The starting design is a nanobody of 122 residues, modelled against a bacterial type-4 uracil-DNA glycosylase, an enzyme that removes uracil from DNA. It sits on a largely helical patch of the target and makes contact through all three complementarity-determining regions (CDRs). Structures and outcomes here are computed rather than measured, with each change in binding reflecting how favorably a variant's interface is predicted.

Target sequence: MSFDKTWANLSETVKECQKCSLCDTRNHTVFGEGDVNAKLFFVGEAPGKDEDLSGKPFVGRAGKLLTKMIIAMGLQREDVFIANILKCRPPDNRNPSSEEIEKCVPYLKRQISIIQPKILCTLGSFATKTLLEEETPISKLRGKVYSYEGVSLVPTFHPAYLLRNASMKAKAWQDLQLVMKLLDTR

Starting design: QVQLQESGGGSVQAGGSLTLSCAASGYTISNPIFGWFRQAPGKENEGVAAISSLIGRTTYADSVKGRFTISRDNAKDTVYLRMNSLKPEDTAIYYCASIRVDFLTDEIFIYWGQGTQVTVSS

Predicted complex (target, then binder):
């Protein structure tokens, strides 16, 4: 199956997914968005209210900050790929359950295997812990380079956390500089 | 400390060409944008061209579009401005700049080079 048909098939599968109870409360699934050939792939936790209504990732207040972070790196949103661990919004933006993650994360892992990015940048504890299978807090994991199935992974704070904790922006910027350095290697 | 060093300036007749170089030393690839700016006598500083260091996306001022080309050599940490079809109006001191934007405050941080004179005679 060609790349375009494989990607389209995955997108359609996610659009109609009923594997967990979140299908009963979502308005739209949020597959992800960006360059299917991207070298840089941002991974967040789950859709919020605005994402659920639009079907697009990171479009609310936290999403607008992510866009500014991308622009600060000298990139545009269309240069990267953006997705979440979950494709469906948990009610009232509660944290994802272990069952929801287990049922949904295979879609993200498939997206990573198809895109084959050079760098994964995980945004916050849930994305980082899920992909690294690691319980260590984001504050101790950030600032370093890890590996997910041969892909370099750089964890940083979630933009929603940065909106509430502006003092942490310098550390987040250091993490993005690390990503930029890794992207620039030959 | 970041240092930006321009070279390649000089005098040329209208219609001629020059290529400016900007070498970065003591510098990490942590600033994502390089640009060329110019200041003509008695005029305000003007952005000329910019390039994203990571993906090579370029932008140009309308006054130079189609005549000037910005490029970079990642292996040498060098940015170039190739200037063709030069006009007397292009006479200015040209500055290389390394640019970063604070993503929370939108504050712009610019590291400037020393400048190189370009003079275009009619």
């Amino acid at each position: 199956m060609s790349f375009d048909k494989t990607w389209a098939n995955l997108s359609e599968t996610v659009k109609e997914c009923q594997k967990c109870s979140l299908c009963d409360t979502r308005n739209h699934t949020v597959f992800g968005e960006g360059d299917v050939n991207a070298k840089l792939f941002f991974v967040g936790e789950a859709p919020g209210k605005d994402e659920d209504l639009s079907g697009k990732p990171f479009v609310g207040r936290a999403g607008k900050l992510l866009t500014k972070m991308i622009i600060a790196m000298g990139l545009q949103r269309e240069d990267v790929f953006i997705a979440n661990i979950l494709k469906c919004r948990p009610p009232d933006n509660r944290n994802p359950s272990s069952e929801e993650i287990e049922k949904c994360v295979p879609y993200l892992k498939r997206q990573i295997s198809i895109i084959q990015p050079k760098i994964l940048c995980t945004l916050g504890s849930f994305a980082t812990k899920t992909l690294l299978e690691e319980e260590t807090p984001i504050s101790k994991l950030r600032g370093k380079v890890y590996s997910y199935e041969g892909v370099s992974l750089v964890p940083t704070f979630h933009p929603a956390y940065l909106l509430r904790n502006a003092s942490m922006k310098a550390k987040a910027w250091q993490d993005l500089q690390l990503v930029m350095k890794l992207l620039d290697t030959r | 400390q970041v240092q930006l060093q321009e070279s390649g300036g000089g005098s040329v007749q209208a219609g001629g060409s020059l290529t400016l170089s900007c070498a970065a030393s003591g510098y990490t690839i942590s600033n994502p944008i390089f640009g060329w700016f110019r200041q003509a006598p008695g005029k305000e500083n003007e952005g000329v061209a910019a390039i994203s260091s990571l993906i090579g996306r370029t932008t140009y001022a309308d006054s130079v579009k189609g005549r000037f080309t910005i490029s970079r050599d990642n292996a040498k940490d060098t940015v170039y401005l190739r200037m063709n079809s030069l006009k007397p109006e292009d006479t200015a001191i040209y500055y290389c700049a390394s640019i970063r934007v604070d993503f929370l405050t939108d504050e712009i941080f610019i590291y400037w080079g020393q400048g190189t004179q370009v003079t275009v005679s009619s």

Residues are numbered sequentially along each chain, not by an antibody scheme. In the binder's CDR3, F103 lies among target residues L65, K68, M69, A72, K169 and W173, while L104 touches target K169 and D106 forms a salt bridge with target K68. In CDR2, S52 hydrogen-bonds to the backbone of target G74, L54 and I55 rest against target L75, and R57 pairs with target D79. In CDR1, I29 meets target D184, S30 meets target Q177, and P32 and I33 lie over the target loop at G74. The binder's framework adds a salt bridge from R72 to target D184.

Each candidate carries one substitution in the binder and is compared with the reference, the best design so far. At the outset, that is the starting design.

The substitution F103A, in CDR3, is predicted to be severely damaging. The phenylalanine ring lies against the target's L65, M69, A72 and W173 and alongside K68 and K169, lysines whose long carbon chains can also serve as nonpolar surface. Alanine keeps only a methyl group, and the candidate cannot be placed reliably on the target. The ring probably anchors the loop, and F103 is retained.

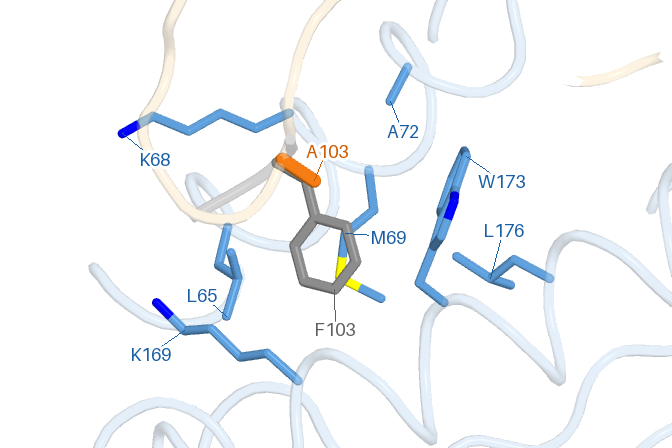
F103A among target residues L65, K68, M69, A72, K169, W173 and L176, with the old side chain in gray, the new one in orange and the target's residues in blue. These views use one predicted model apiece and draw its polar contacts as dashes; the text goes by what most predictions agree on, which may be fewer bonds.

With I55F, in CDR2, predicted affinity is lower. Isoleucine fits against target L75 and D79, whereas the phenylalanine candidate has no dependable binding arrangement. Both side chains are hydrophobic, so the difficulty may be that a broad, rigid ring does not fit where a compact branched chain does. The reference is unchanged.

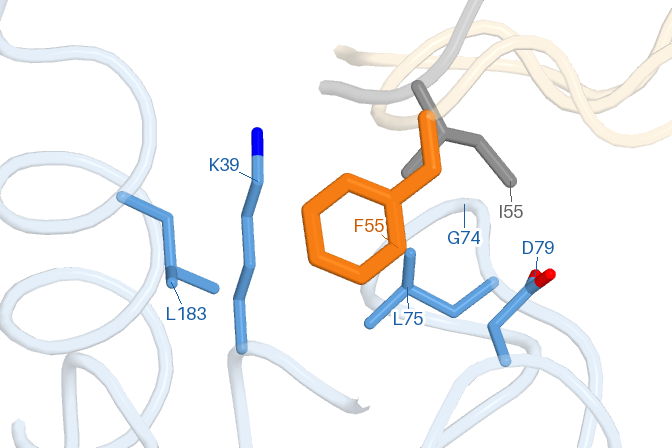
I55F beside target residues K39, G74, L75, D79 and L183.

I29V, in CDR1, is predicted to be advantageous. Isoleucine touches target D184, while valine, one carbon shorter, lies against target Q177 and M180. Methionine is a more natural partner than aspartate for a nonpolar side chain. Binder L104 also gains contact with target A170, suggesting that the trim lets the nanobody settle a little differently. This candidate becomes the reference.

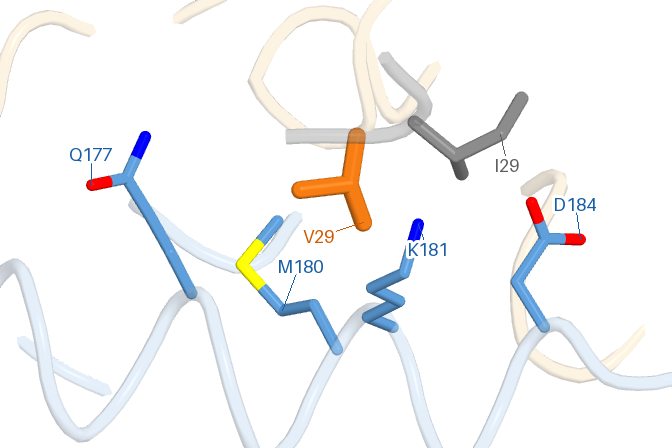
I29V with target residues Q177, M180, K181 and D184.

The CDR2 substitution I55G is predicted to diminish binding. Glycine has no side chain to offer target L75 and D79, and the binder shifts. Its S53 picks up hydrogen bonds to the backbone of target M73 and G74, but its P32 loses contact with those residues and with target M180. The new polar bonds apparently do not repay the lost packing, and I55 stays.

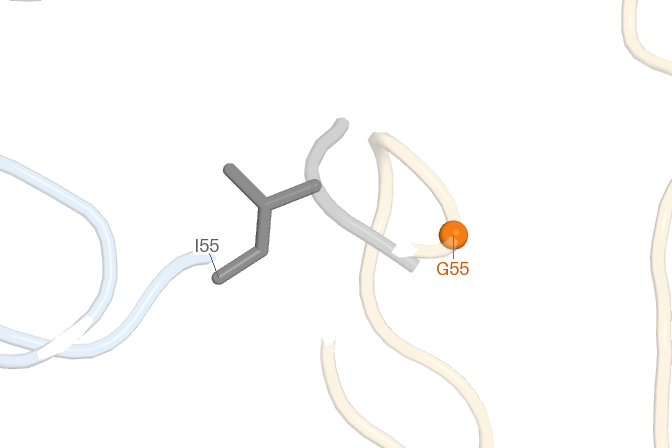
I55G with the old binder laid onto the new pose, where no target residue is close enough to be drawn.

For S30Y, in CDR1, predicted affinity is higher. In the reference, the small serine only grazes target Q177 and M180. Tyrosine rests firmly against Q177, and the neighboring binder residue V29 gains contact with target D184. A large ring with a polar tip plausibly suits this helix, where polar and nonpolar side chains are mixed. The new reference is I29V/S30Y.

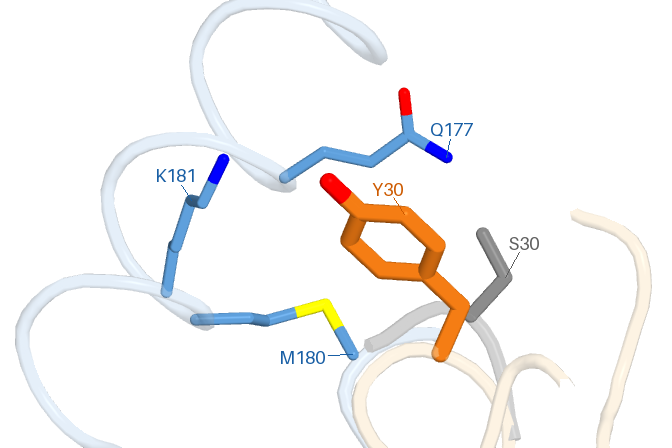
S30Y with target residues Q177, M180 and K181.

On this background, I55G is predicted to be harmful. Position 55 again gives up target L75 and D79, and the binder moves. Its Y30 leaves target Q177 for M180 and K181, and its N31 hydrogen-bonds to target D184, while V29 loses D184 and P32 loses target M73. This rearrangement of CDR1 does not appear to make up for the gap in CDR2, so the substitution is dropped.

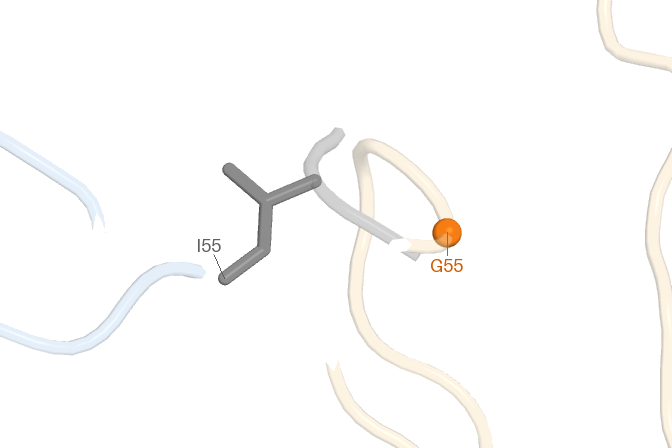
I55G, with the old binder superimposed on the new pose and no target residue near enough to be shown.

F103V is predicted to diminish binding sharply. Valine keeps this CDR3 position hydrophobic, but it is probably too short to span the space between target L65, M69 and W173 as the ring does. No reliable complex emerges. Nonpolar character alone seems insufficient here, and the reference keeps phenylalanine.

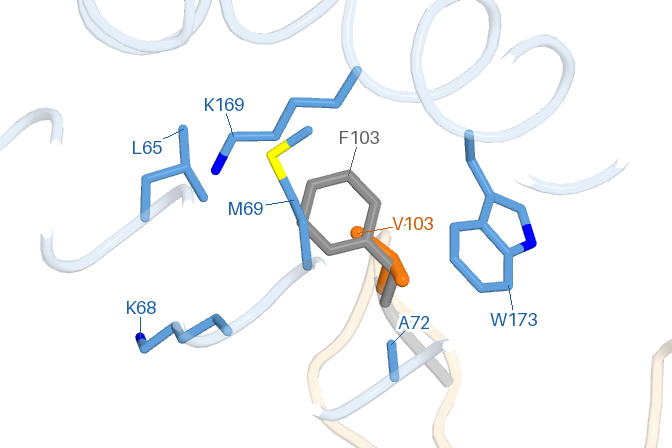
F103V among target residues L65, K68, M69, A72, K169 and W173.

Predicted affinity is lower with S52G, in CDR2. Serine hydrogen-bonds to the backbone of target G74, whereas glycine, lacking the hydroxyl, makes only a glancing contact. Binder Y30 gains target M180, but P32 loses it, F103 loses target K68, and framework N74 loses a backbone hydrogen bond to target R186. The serine may help hold the binder in register, and it is kept.

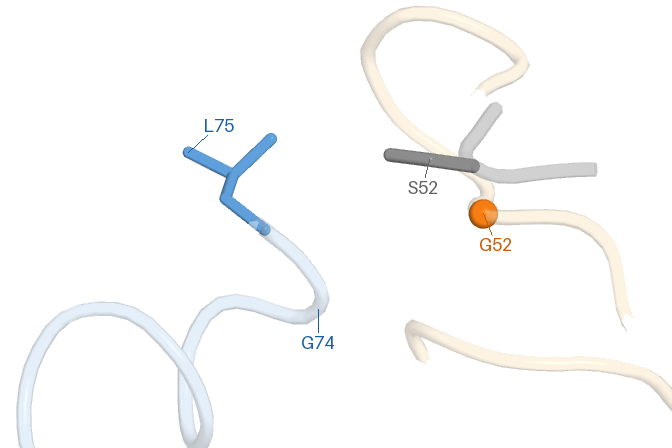
S52G next to target residues G74 and L75.

P32L, in CDR1, is predicted to boost binding. Proline lies against target M73, G74 and M180, yet the leucine that replaces it has no consistent contact with the target. The gain seems to come from a neighbor: binder Y30 moves from target Q177 to lie across M180, K181 and D184, although V29 loses D184 and framework N74 loses its bond to target R186. Proline restricts the backbone, so removing it may free the loop to position the tyrosine better. The reference is now I29V/S30Y/P32L.

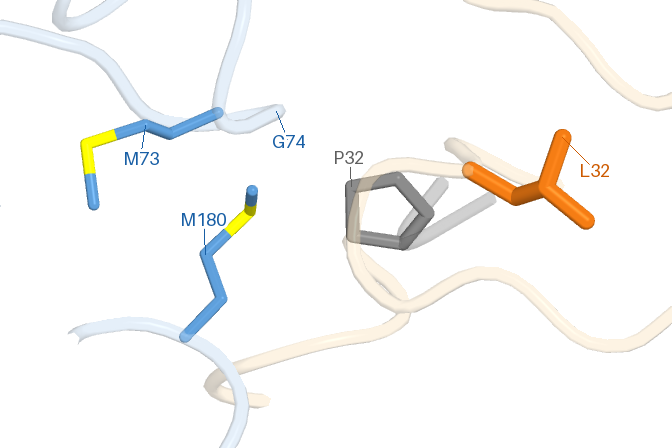
P32L with target residues M73, G74 and M180.

Introduced into this reference, I55G is predicted to be damaging. The contacts with target L75 and D79 disappear once more. Binder S53 gains hydrogen bonds to the backbone of target M73 and G74, N31 trades its bond to the backbone of target A72 for one to Q177, and F103 loses contact with A72. The same outcome on different backgrounds, together with I55F, suggests that this position needs a side chain of about isoleucine's size. Isoleucine remains.

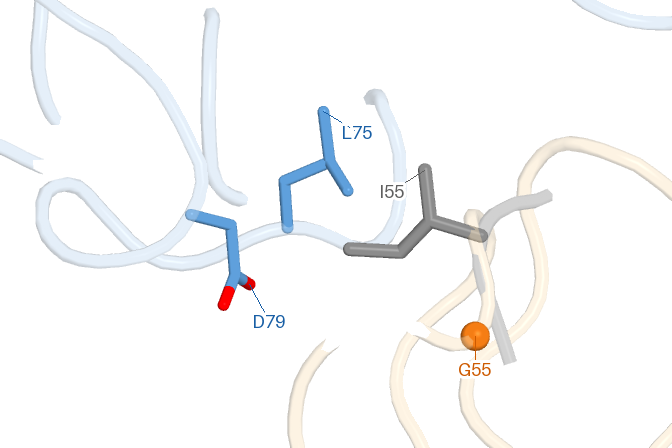
I55G beside target residues L75 and D79.

With F103W, in CDR3, predicted affinity is much lower. Tryptophan keeps the phenylalanine's contacts with target L65, M69, A72, K169 and W173 and adds K68 and A172, while binder R57 loses its packing against target Q76. These contacts do not explain so large a drop. The bigger ring may crowd the site, and touching more residues need not mean fitting them better. The candidate is set aside.

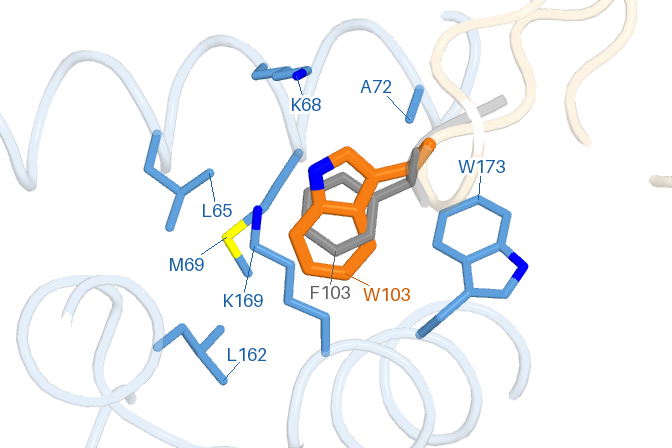
F103W among target residues L65, K68, M69, A72, L162, K169 and W173.

R57P, in CDR2, is predicted to be very harmful. Arginine lies along target Q76 and D79 and forms a salt bridge with the latter. Proline removes both the reach and the positive charge, and it constrains the backbone as well. The candidate finds no convincing position on the target, although this substitution cannot separate the lost charge from a distorted loop. R57 is retained.

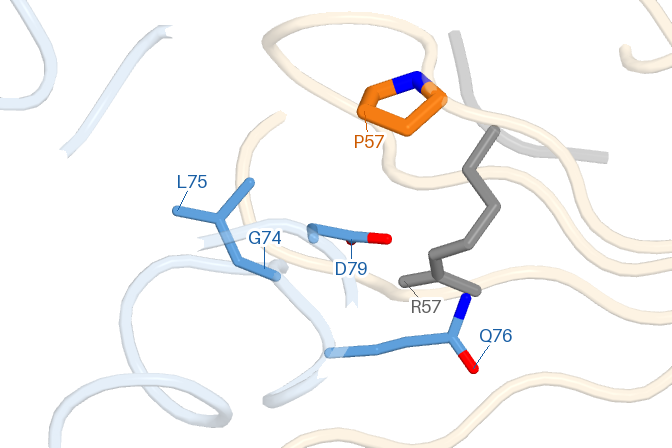
R57P with target residues G74, L75, Q76 and D79.

The CDR1 substitution I33T is predicted to diminish binding. Isoleucine presses against target G74, which has no side chain and so leaves its backbone open to close approach. Threonine branches in the same way but is shorter and more polar, and it only brushes G74. It probably cannot fill the space as well, and the reference stands.

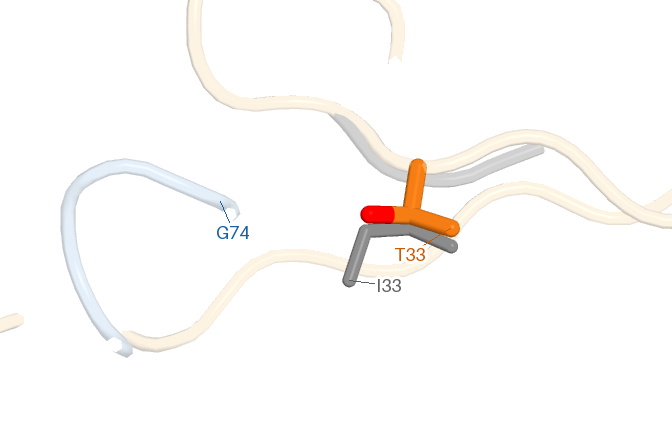
I33T beside target residue G74.

At the same position, I33L is predicted to be strongly damaging. Leucine matches isoleucine in size and is similarly hydrophobic, but it branches one carbon farther from the backbone, and it too scarcely reaches target G74. Taken with threonine, this points to a need for isoleucine's particular shape, though the contacts do not reveal why leucine fares worse. I33 stays.

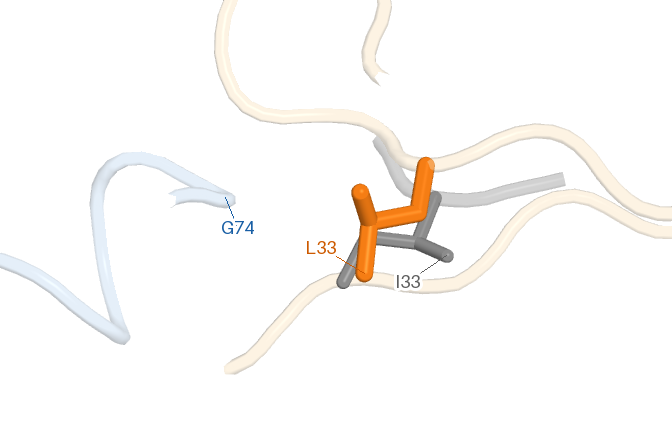
I33L beside target residue G74.

D106S, in CDR3, is predicted to be tolerated, with essentially no change in binding. The aspartate's salt bridge to target K68 gives way to a hydrogen bond from serine, and binder F103 regains contact with that lysine. A neutral polar partner thus seems to serve about as well as a charged one. With no clear gain, the reference keeps D106.

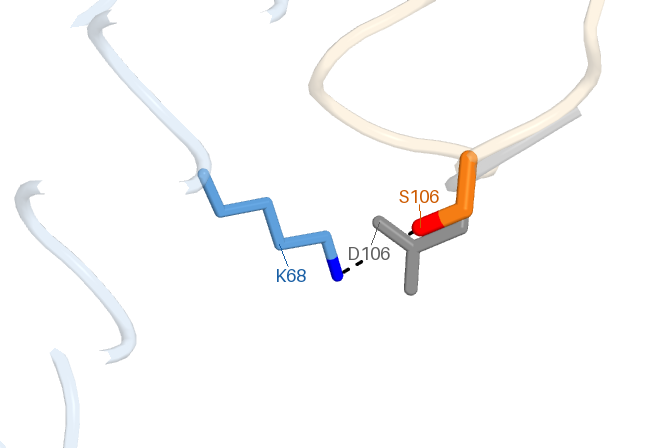
D106S with target residue K68.

Predicted affinity is far lower for Y30E, in CDR1. Tyrosine covers target M180, K181 and D184, whereas glutamate turns to touch target W173 and hydrogen-bond to Q177. Binder Y27 gains contact with target R186 and V29 with M180, but N31 loses target A72 and M73, and L54 loses target L75. Loss of the broad ring, perhaps aggravated by a negative charge near D184, appears to unsettle both CDR1 and CDR2. Tyrosine is kept.

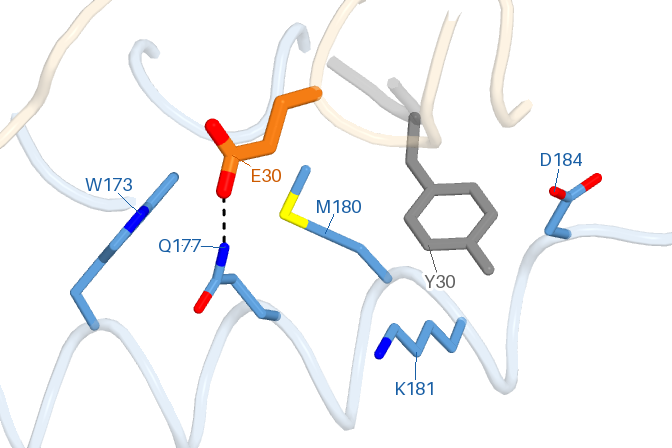
Y30E with target residues W173, Q177, M180, K181 and D184.

F103G is predicted to be highly harmful. Glycine removes the whole CDR3 side chain that lies against target L65, M69, A72, K169 and W173, and it makes the backbone more flexible. As with alanine and valine, the binder cannot be docked with any certainty, which is consistent with a site that must be filled. The reference is unchanged.

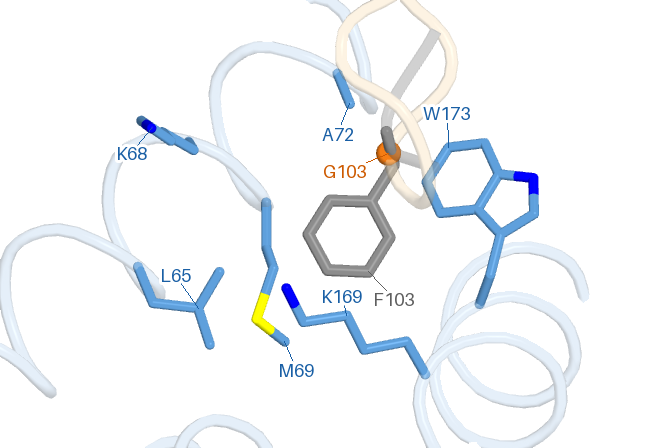
F103G among target residues L65, K68, M69, A72, K169 and W173.

The best design overall is I29V/S30Y/P32L. Its predicted affinity is much higher than that of the starting design, and its interface is modelled with confidence.

Final design: QVQLQESGGGSVQAGGSLTLSCAASGYTVYNLIFGWFRQAPGKENEGVAAISSLIGRTTYADSVKGRFTISRDNAKDTVYLRMNSLKPEDTAIYYCASIRVDFLTDEIFIYWGQGTQVTVSS

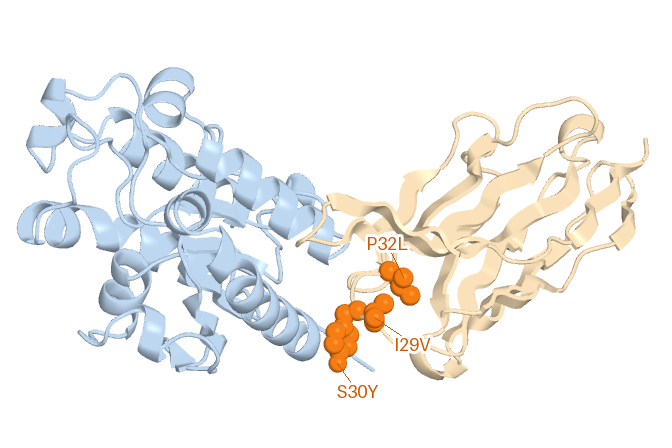
The whole final complex, with the target in pale blue, the binder in pale orange and the side chains that differ from the start as orange spheres.

The predictions favor a binder that fills the target's site at L65, M69, A72, K169 and W173 with phenylalanine at position 103, since both smaller residues and tryptophan fare far worse. Along the target's stretch from G74 to D79, they favor isoleucine at binder positions 33 and 55, serine at 52, and arginine at 57 to pair with D79. Binder L54 adds nonpolar contact with target L75, M180 and L183, although it is not varied here. Opposite target K68, either aspartate or serine serves at position 106.

The predicted gains all come from CDR1. There the favored arrangement is tyrosine at position 30, lying across target M180, K181 and D184, with valine at 29 and leucine at 32. The latter two seem to help indirectly, as neither makes steady contact in the final complex. The changes to avoid, by these predictions, are glutamate at 30, proline at 57, glycine at 52 or 55, and changes of size or shape at 33, 55 and 103, even when the replacement is also hydrophobic.